User: The target is a bacterial carrier domain-containing protein: MTNEEITGKVQEIFRDVFQAPELVINPEMTANDVDKWDSLTHLTMIARVEEAFGFRFKLKEMVKMKNVGDMLIIINEKVNA
The starting antibody Fv is: VH: QVQLQESGPGLVKPSETLSLTCTVSGFIDKFDEWHWVRQAPGKGLEWLGVIDGDGDTYYNTPFTSRLTISVDTSKNQFSLKLSSVTAADTAVYYCAREDFFSLAHWGQGTLVTVSS VL: EIVLTQSPDFQSVTPKEKVTITCRASQSVIFAVHWYQQKPDQSPKLLIKHAELLESGIPSRFSGSGSGTDFTLTINSLEAEDAATYYCQQLFTFPATFGQGTKLEIK

Folding the sequences together gives this model.
């Protein structure tokens, strides 16, 4: 799965979960950059990512996620291993 | 329902190794995250470290040279060893299972006293 | 290491009153604060996860709020059984850390 395919799927999830149909994700993006990104939508988004890519995040991986770019790297590692 | 039970010697001599086992009533899979936390008498909670079912660990900084956490999935157990103990290591030791980033399931705790 | 500072350290409260406990993180932990209740000689019990999500089986009088560095646990109508020590905890980054605890007693 290419980085472009991964980014596209994550962007669709973000748009749906955060109710932001025109959102364009970028590697530096955090919860501070997205209006409806709160604790409930965070958990919903994580669950949607896990379902969409067929894996579960480990605690060590979650601690490494400081922005969307970190998430995309972890997803790439999980799906292309 | 997951249940956890700590076991091990309640008394350990200074400079020796504290060794505890946590027995899990269910099974341990590779995605489970298992924590050790301790509490000195009358004090707050102190996080020691975590292990997953693959054996990947992270230890709290003060303990990196003395602490070993291991897992035995065939026995549904994970273990703690703390070497070179002193009286400062006297505490109630808890094992806990992480559930979606929180410590939702705790053992009952076991008191370990470090004394000669 | 992220230091969590709770306030107050101790509070004596009357049943049915509203109780507020605060937890301040030394740096942003966004949503990764959890609240635990510990009664004497018992294990900690998870109350609130991810700042505001009530754990299954916990009474609705407990609620949590906050983000970033400032977090609050609220007990809306205190019951006698709520006399305990309360801890906040972060799992945003390693090492995990706990606040120093807040002890609630009933007047």
């Amino acid at each position: 799965m290419t980085n472009e395919e991964i980014t596209g799927k994550v962007q669709e999830i973000f748009r749906d979960v955060f109710q932001a149909p025109e959102l364009v994700i970028n590697p530096e993006m955090t919860a501070n950059d997205v209006d409806k990104w709160d604790s409930l939508t965070h958990l919903t988004m994580i669950a949607r990512v896990e379902e969409a890519f067929g894996f579960r995040f480990k605690l060590k991986e979650m601690v490494k996620m400081k922005n969307v770019g970190d998430m995309l790297i972890i997803i790439n590692e999980k799906v292309n291993a | 329902q997951v249940q956890l039970q700590e076991s091990g010697p309640g008394l350990v001599k200074p400079s020796e190794t504290l060794s505890l086992t946590c027995t899990v009533s269910g099974f341990i899979d590779k995605f489970d995250e298992w924590h050790w936390v301790r509490q000195a008498p009358g004090k707050g909670l102190e996080w020691l470290g975590v292990i997953d079912g693959d054996g990947d660990t992270y230890y709290n900084t003060p303990f990196t040279s003395r602490l070993t956490i291991s897992v035995d999935t065939s026995k549904n157990q994970f273990s703690l060893k703390l070497s070179s103990v002193t009286a400062a290591d006297t505490a109630v030791y808890y094992c806990a299972r992480e559930d979606f980033f929180s410590l939702a399931h705790w053992g009952q705790g076991t008191l370990v006293t470090v004394s000669s | 290491e992220i230091v969590l500072t709770q306030s107050p350290d101790f509070q004596s409260v009357t049943p049915k009153e509203k109780v507020t406990i605060t937890c301040r993180a030394s740096q942003s932990v966004i949503f990764a604060v959890h609240w635990y209740q510990q009664k004497p000689d018992q294990s900690p019990k998870l109350l609130i996860k991810h700042a505001e999500l009530l754990e299954s089986g916990i009474p609705s009088r407990f609620s949590g709020s906050g983000s970033g560095t400032d977090f609050t646990l609220t007990i809306n109508s205190l019951e006698a059984e709520d006399a305990a020590t309360y801890y906040c905890q972060q799992l945003f980054t390693f090492p995990a850390t706990f606040g120093q605890g807040t002890k609630l007693e009933i007047k």
Where do they meet?

Model: The light chain covers target Trp37 to Leu43 and reaches Leu59, Lys60 and Val63. Heavy-chain loops meet hydrophobic target residues Leu43, Ile46, Leu59 and Met62, beside basic Arg56, Lys58 and Lys60. Numbering runs sequentially along each chain. All structures here are modeled, so every effect on binding is a prediction rather than a measurement.

User: What does heavy-chain K30Q + Y58L + E98F + light-chain L53V do?

Model: It is predicted to be strongly deleterious, so the start remains the working design. Originally, heavy-chain Tyr58 and Glu98 touch target Lys60 and Leu59, respectively, and light-chain Leu53 touches target Leu40. The candidate cannot be placed reliably on the target, and no single mutation can be blamed.

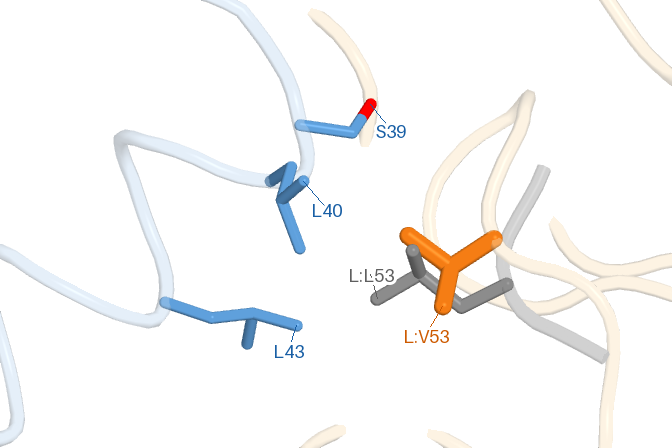
Light-chain L53V near target Ser39, Leu40 and Leu43, with the old side chain gray, the new one orange and target residues blue. Here and below, any dashes link polar atoms that lie close in one sampled model; the text follows the consensus of the predictions, so the two can differ.

User: What about heavy-chain D54E + light-chain F92Y?

Model: This candidate scores above the start and becomes the working design. Heavy-chain Glu54 keeps the salt bridge to target Lys58. Light-chain Phe92 only grazes target Val63, whereas tyrosine lies against target Lys66 and forms a backbone hydrogen bond with it. Heavy-chain Asp56 also gains a salt bridge to target Lys60. The added polar contacts may help, though neither mutation is isolated.

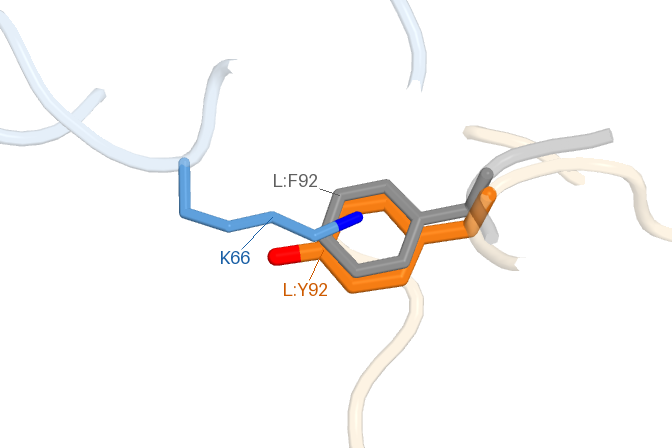
Light-chain F92Y beside target Lys66.

User: And light-chain T93D?

Model: It is predicted to boost binding and is kept. Both side chains merely brush target Val63 and Lys66, so contacts do not explain the gain. Longer-range attraction between aspartate and that lysine is one possibility.

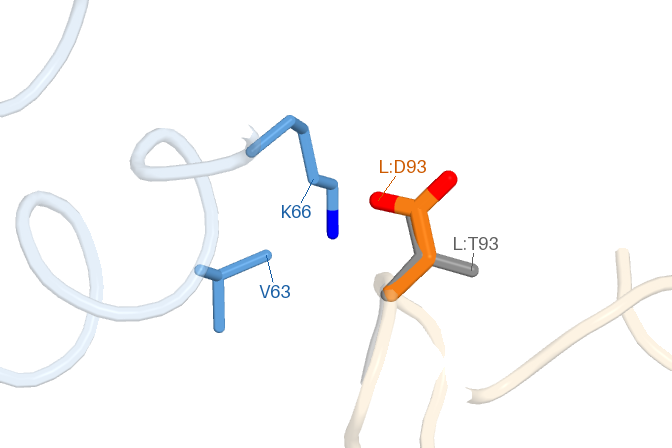
Light-chain T93D with target Val63 and Lys66.

User: How does heavy-chain F31Y + light-chain I30F + F31M + Y92F fare?

Model: It is a predicted loss and is dropped. Light-chain Phe30 gains contact with target Ala31 and His42, but light-chain Met31 loses His42, and Phe92 gives up the hydrogen bond to target Lys66. Heavy-chain Tyr31 keeps target Arg56 but loses Lys58. These losses plausibly outweigh the added packing.

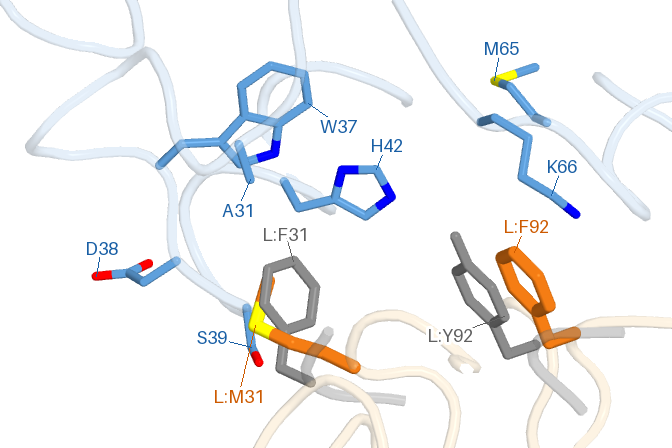
Light-chain F31M + Y92F with target residues including Ser39, His42 and Lys66.

User: What happens with heavy-chain F101W?

Model: It is predicted to be neutral, so phenylalanine stays. In this CDR-H3 position, phenylalanine touches target Leu59 and Met62, while tryptophan touches Leu43, Ile46 and Met62. Neighboring heavy-chain Phe100 loses its Met62 contact, so the larger ring seems mainly to redistribute hydrophobic packing.

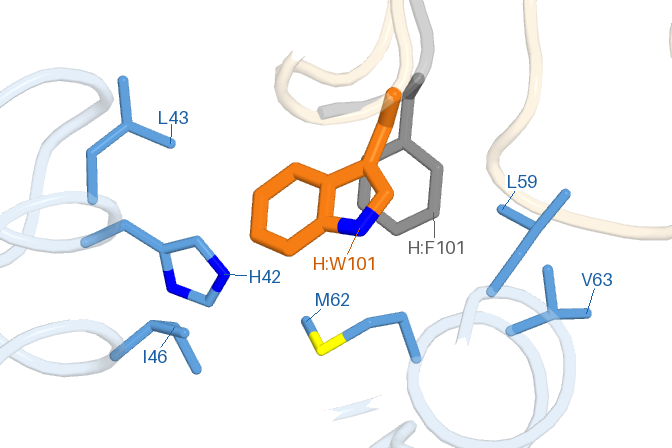
Heavy-chain F101W with target residues including Leu43, Ile46, Leu59 and Met62.

User: And light-chain F31Q + D93S?

Model: The pair scores far below the working design and is discarded. Light-chain Phe31 rests against target Asp38, Ser39 and His42; glutamine replaces that packing with hydrogen bonds to Ser39, perhaps a poor trade for a broad ring. Light-chain Ser93 also removes the previously favorable aspartate, so both mutations may contribute.

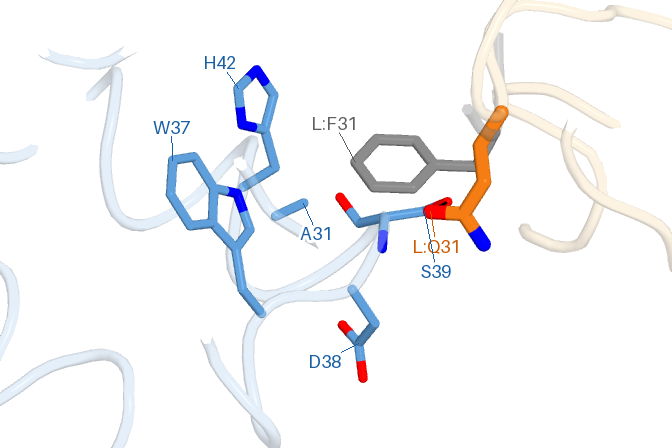
Light-chain F31Q with target Ala31, Trp37, Asp38, Ser39 and His42.

User: What about heavy-chain F31Q + H35F + E98W + light-chain F31T?

Model: This combination is predicted to diminish binding and is not kept. Heavy-chain Phe35 and Trp98 both contact target Leu59, but heavy-chain Phe101 loses it, and heavy-chain Gln31 lacks the Lys58 contact. Light-chain Thr31 only skims target Ser39. Extra bulk around Leu59 apparently fails to compensate for the lost packing.

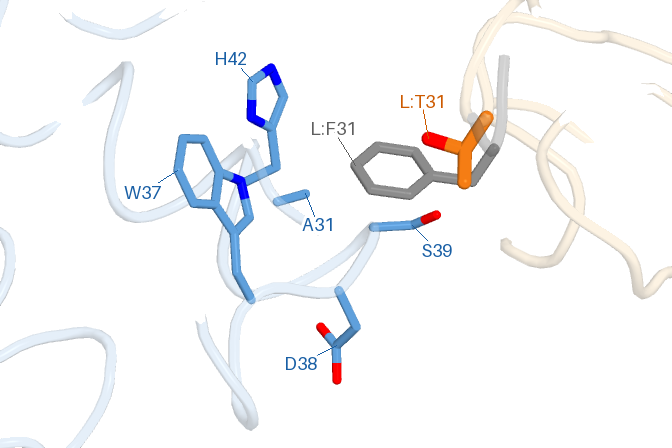
Light-chain F31T near target Trp37, Asp38, Ser39 and His42.

User: What comes of heavy-chain F31D + E33D + Y58D + F100D?

Model: The set is predicted to be beneficial, and all four enter the working design. Heavy-chain Asp31 still contacts target Arg56 and Lys58 and adds a salt bridge to Lys78. Heavy-chain Asp33 preserves the hydrogen bond to the target Leu59 backbone, while heavy-chain Asp58 swaps ring packing against target Lys60 for a salt bridge. Heavy-chain Asp100 surrenders packing against target Leu43, Ile46 and Met62, though neighboring Phe101 picks up Ile46. Matching the target's positive charges probably outweighs that cost, but the credit belongs to the set.

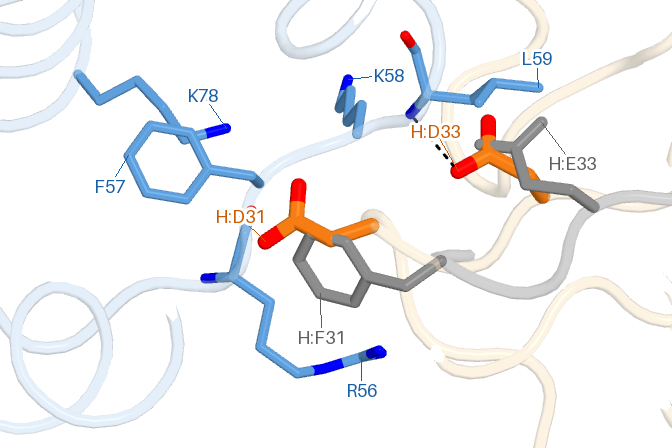
Heavy-chain F31D + E33D with target Arg56, Phe57, Lys58, Leu59 and Lys78.

User: And heavy-chain D58E?

Model: It scores level with the working design, which keeps aspartate. Either acid forms the salt bridge to target Lys60, suggesting that charge matters more than length beside this flexible lysine.

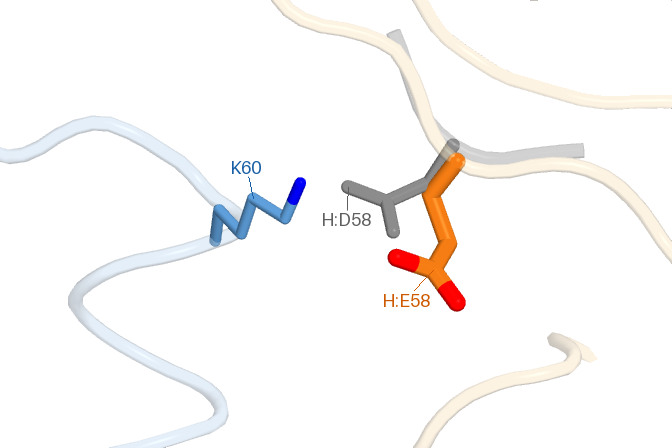
Heavy-chain D58E beside target Lys60.

User: What does light-chain F31L do?

Model: It brings a large predicted loss, so phenylalanine stays. Leucine retains contact with target Ser39 but loses Asp38 and His42. This single mutation isolates the CDR-L1 position and suggests that hydrophobicity alone is insufficient: the flat ring probably supplies the necessary reach and shape.

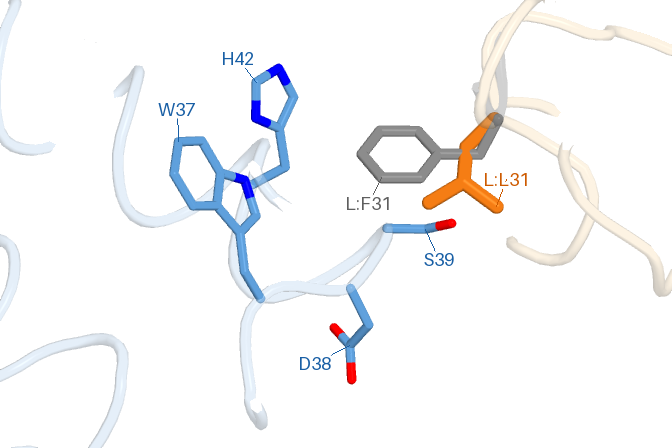
Light-chain F31L with target Trp37, Asp38, Ser39 and His42.

User: How about heavy-chain L103A?

Model: This is a predicted gain, and it is carried forward. Neither residue has a persistent target contact, so direct contacts offer no explanation. A smaller side chain might let CDR-H3 settle differently.

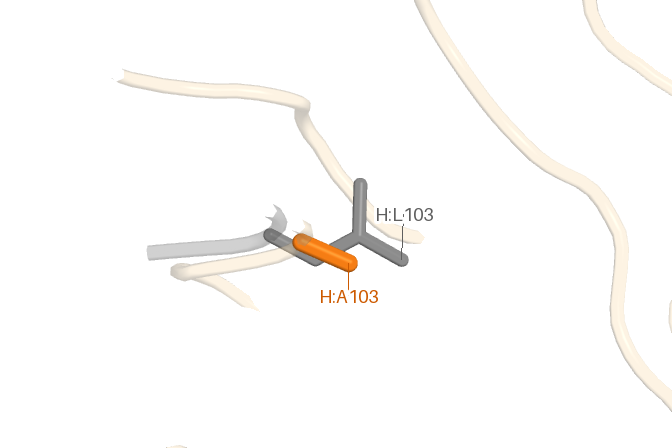
Heavy-chain L103A, with no target residue close enough to draw.

User: And heavy-chain D33E + F101Y + light-chain I30G + E52S?

Model: The candidate is predicted to be deleterious and is set aside. Heavy-chain Tyr101 adds hydrogen bonds to target Glu50 and the Phe57 backbone but loses Leu43, while heavy-chain Glu33 keeps its bond to target Leu59. Light-chain Ser52 removes a like charge near target Asp38 and bonds to Ser39; light-chain Gly30 loses only glancing contacts. Elsewhere, heavy-chain Asp29 and Asp32 lose their salt bridges to target Arg56, which may cost more than the new hydrogen bonds provide.

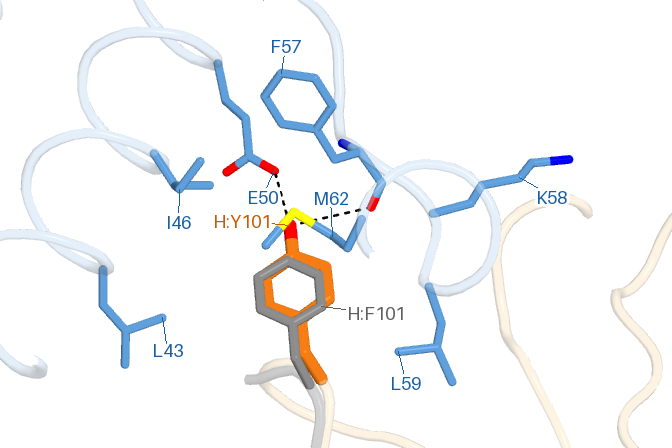
Heavy-chain F101Y with target residues including Leu43, Glu50, Phe57 and Met62.

User: What happens with light-chain F31V?

Model: It is predicted to diminish binding sharply, leaving the working design unchanged. Phenylalanine here spans target Trp37, Asp38, Ser39 and His42, whereas valine scarcely reaches Ser39. As with leucine, a branched aliphatic side chain seems unable to cover this surface.

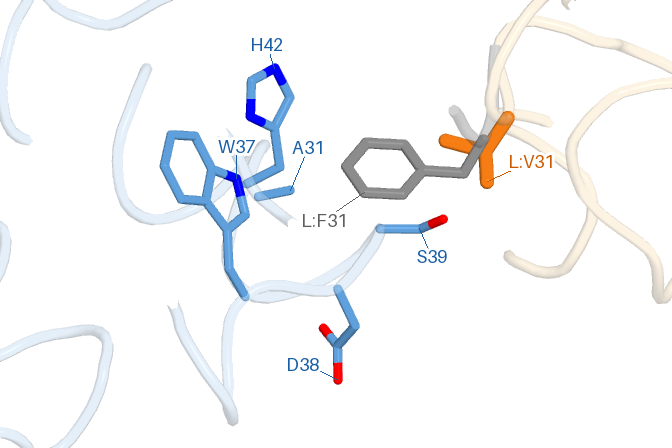
Light-chain F31V beside target Trp37, Asp38, Ser39 and His42.

User: What about heavy-chain E98S + F101W?

Model: The predicted effect is neutral, and neither is kept. Heavy-chain Glu98 has no lasting target contact in the working design, and serine only grazes target Leu59. Heavy-chain Trp101 covers much the same hydrophobic patch as phenylalanine, trading packing against target Phe57 for a hydrogen bond to its backbone. Either ring appears to fit.

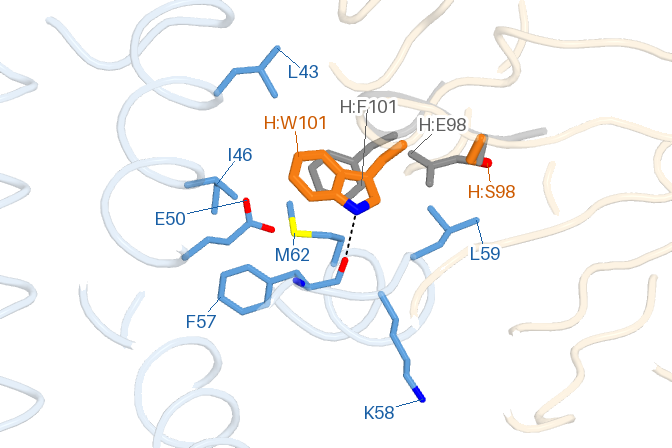
Heavy-chain E98S + F101W with target residues including Ile46, Phe57, Leu59 and Met62.

User: And heavy-chain T57P?

Model: It scores about the same, so threonine remains. Both residues sit at the edge of contact with target Lys60. Heavy-chain Phe101 loses its contact with target Leu59, with no evident penalty.

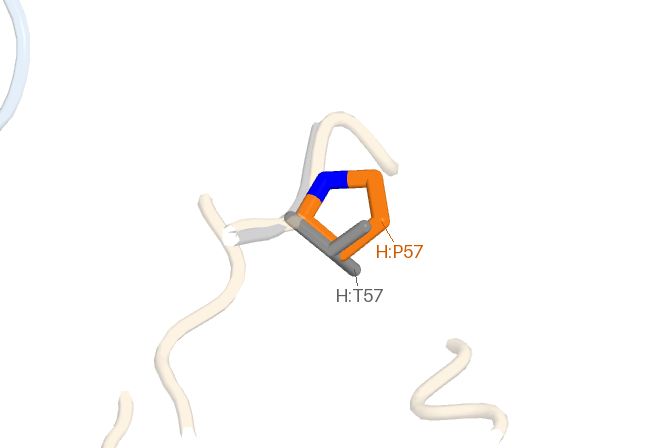
Heavy-chain T57P, with no target residue near enough to show.

User: Which design comes out best overall?

Model: The one carrying heavy-chain F31D + E33D + D54E + Y58D + F100D + L103A and light-chain F92Y + T93D. It scores far above the start, with a confidently modeled interface.
Its sequence is: VH: QVQLQESGPGLVKPSETLSLTCTVSGFIDKDDDWHWVRQAPGKGLEWLGVIDGEGDTDYNTPFTSRLTISVDTSKNQFSLKLSSVTAADTAVYYCAREDDFSAAHWGQGTLVTVSS VL: EIVLTQSPDFQSVTPKEKVTITCRASQSVIFAVHWYQQKPDQSPKLLIKHAELLESGIPSRFSGSGSGTDFTLTINSLEAEDAATYYCQQLYDFPATFGQGTKLEIK

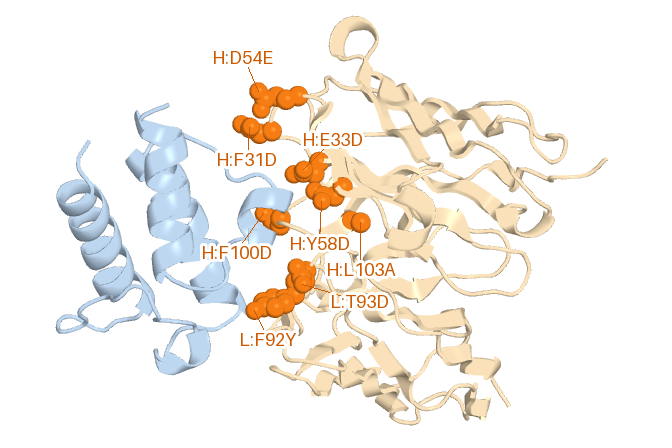
The final complex, with the target pale blue, the binder pale orange and side chains that differ from the start as orange spheres.

User: What does this target want from a binder?

Model: The predictions favor aromatic anchors flanked by acids. Light-chain Phe31 covers target Trp37, Asp38, Ser39 and His42. Heavy-chain Phe101, where tryptophan is tolerated, covers target Leu43, Ile46, Phe57, Leu59 and Met62. Light-chain Tyr92 meets target Lys66, and light-chain Phe94, never varied, meets Leu59, Lys60 and Val63.

Heavy-chain acids match the target's basic stretch: Asp29 and Asp32 pair with Arg56, Asp52 and Glu54 with Lys58, and Asp56 and Asp58 with Lys60. Heavy-chain Asp33 bonds to the target Leu59 backbone. Light-chain Asp93 and heavy-chain Ala103 are favored despite little or no contact.

Above all, the predictions argue against smaller, nonaromatic residues at light-chain position 31. More tentatively, they disfavor giving up the Arg56 salt bridges or the Lys66 hydrogen bond for contacts elsewhere.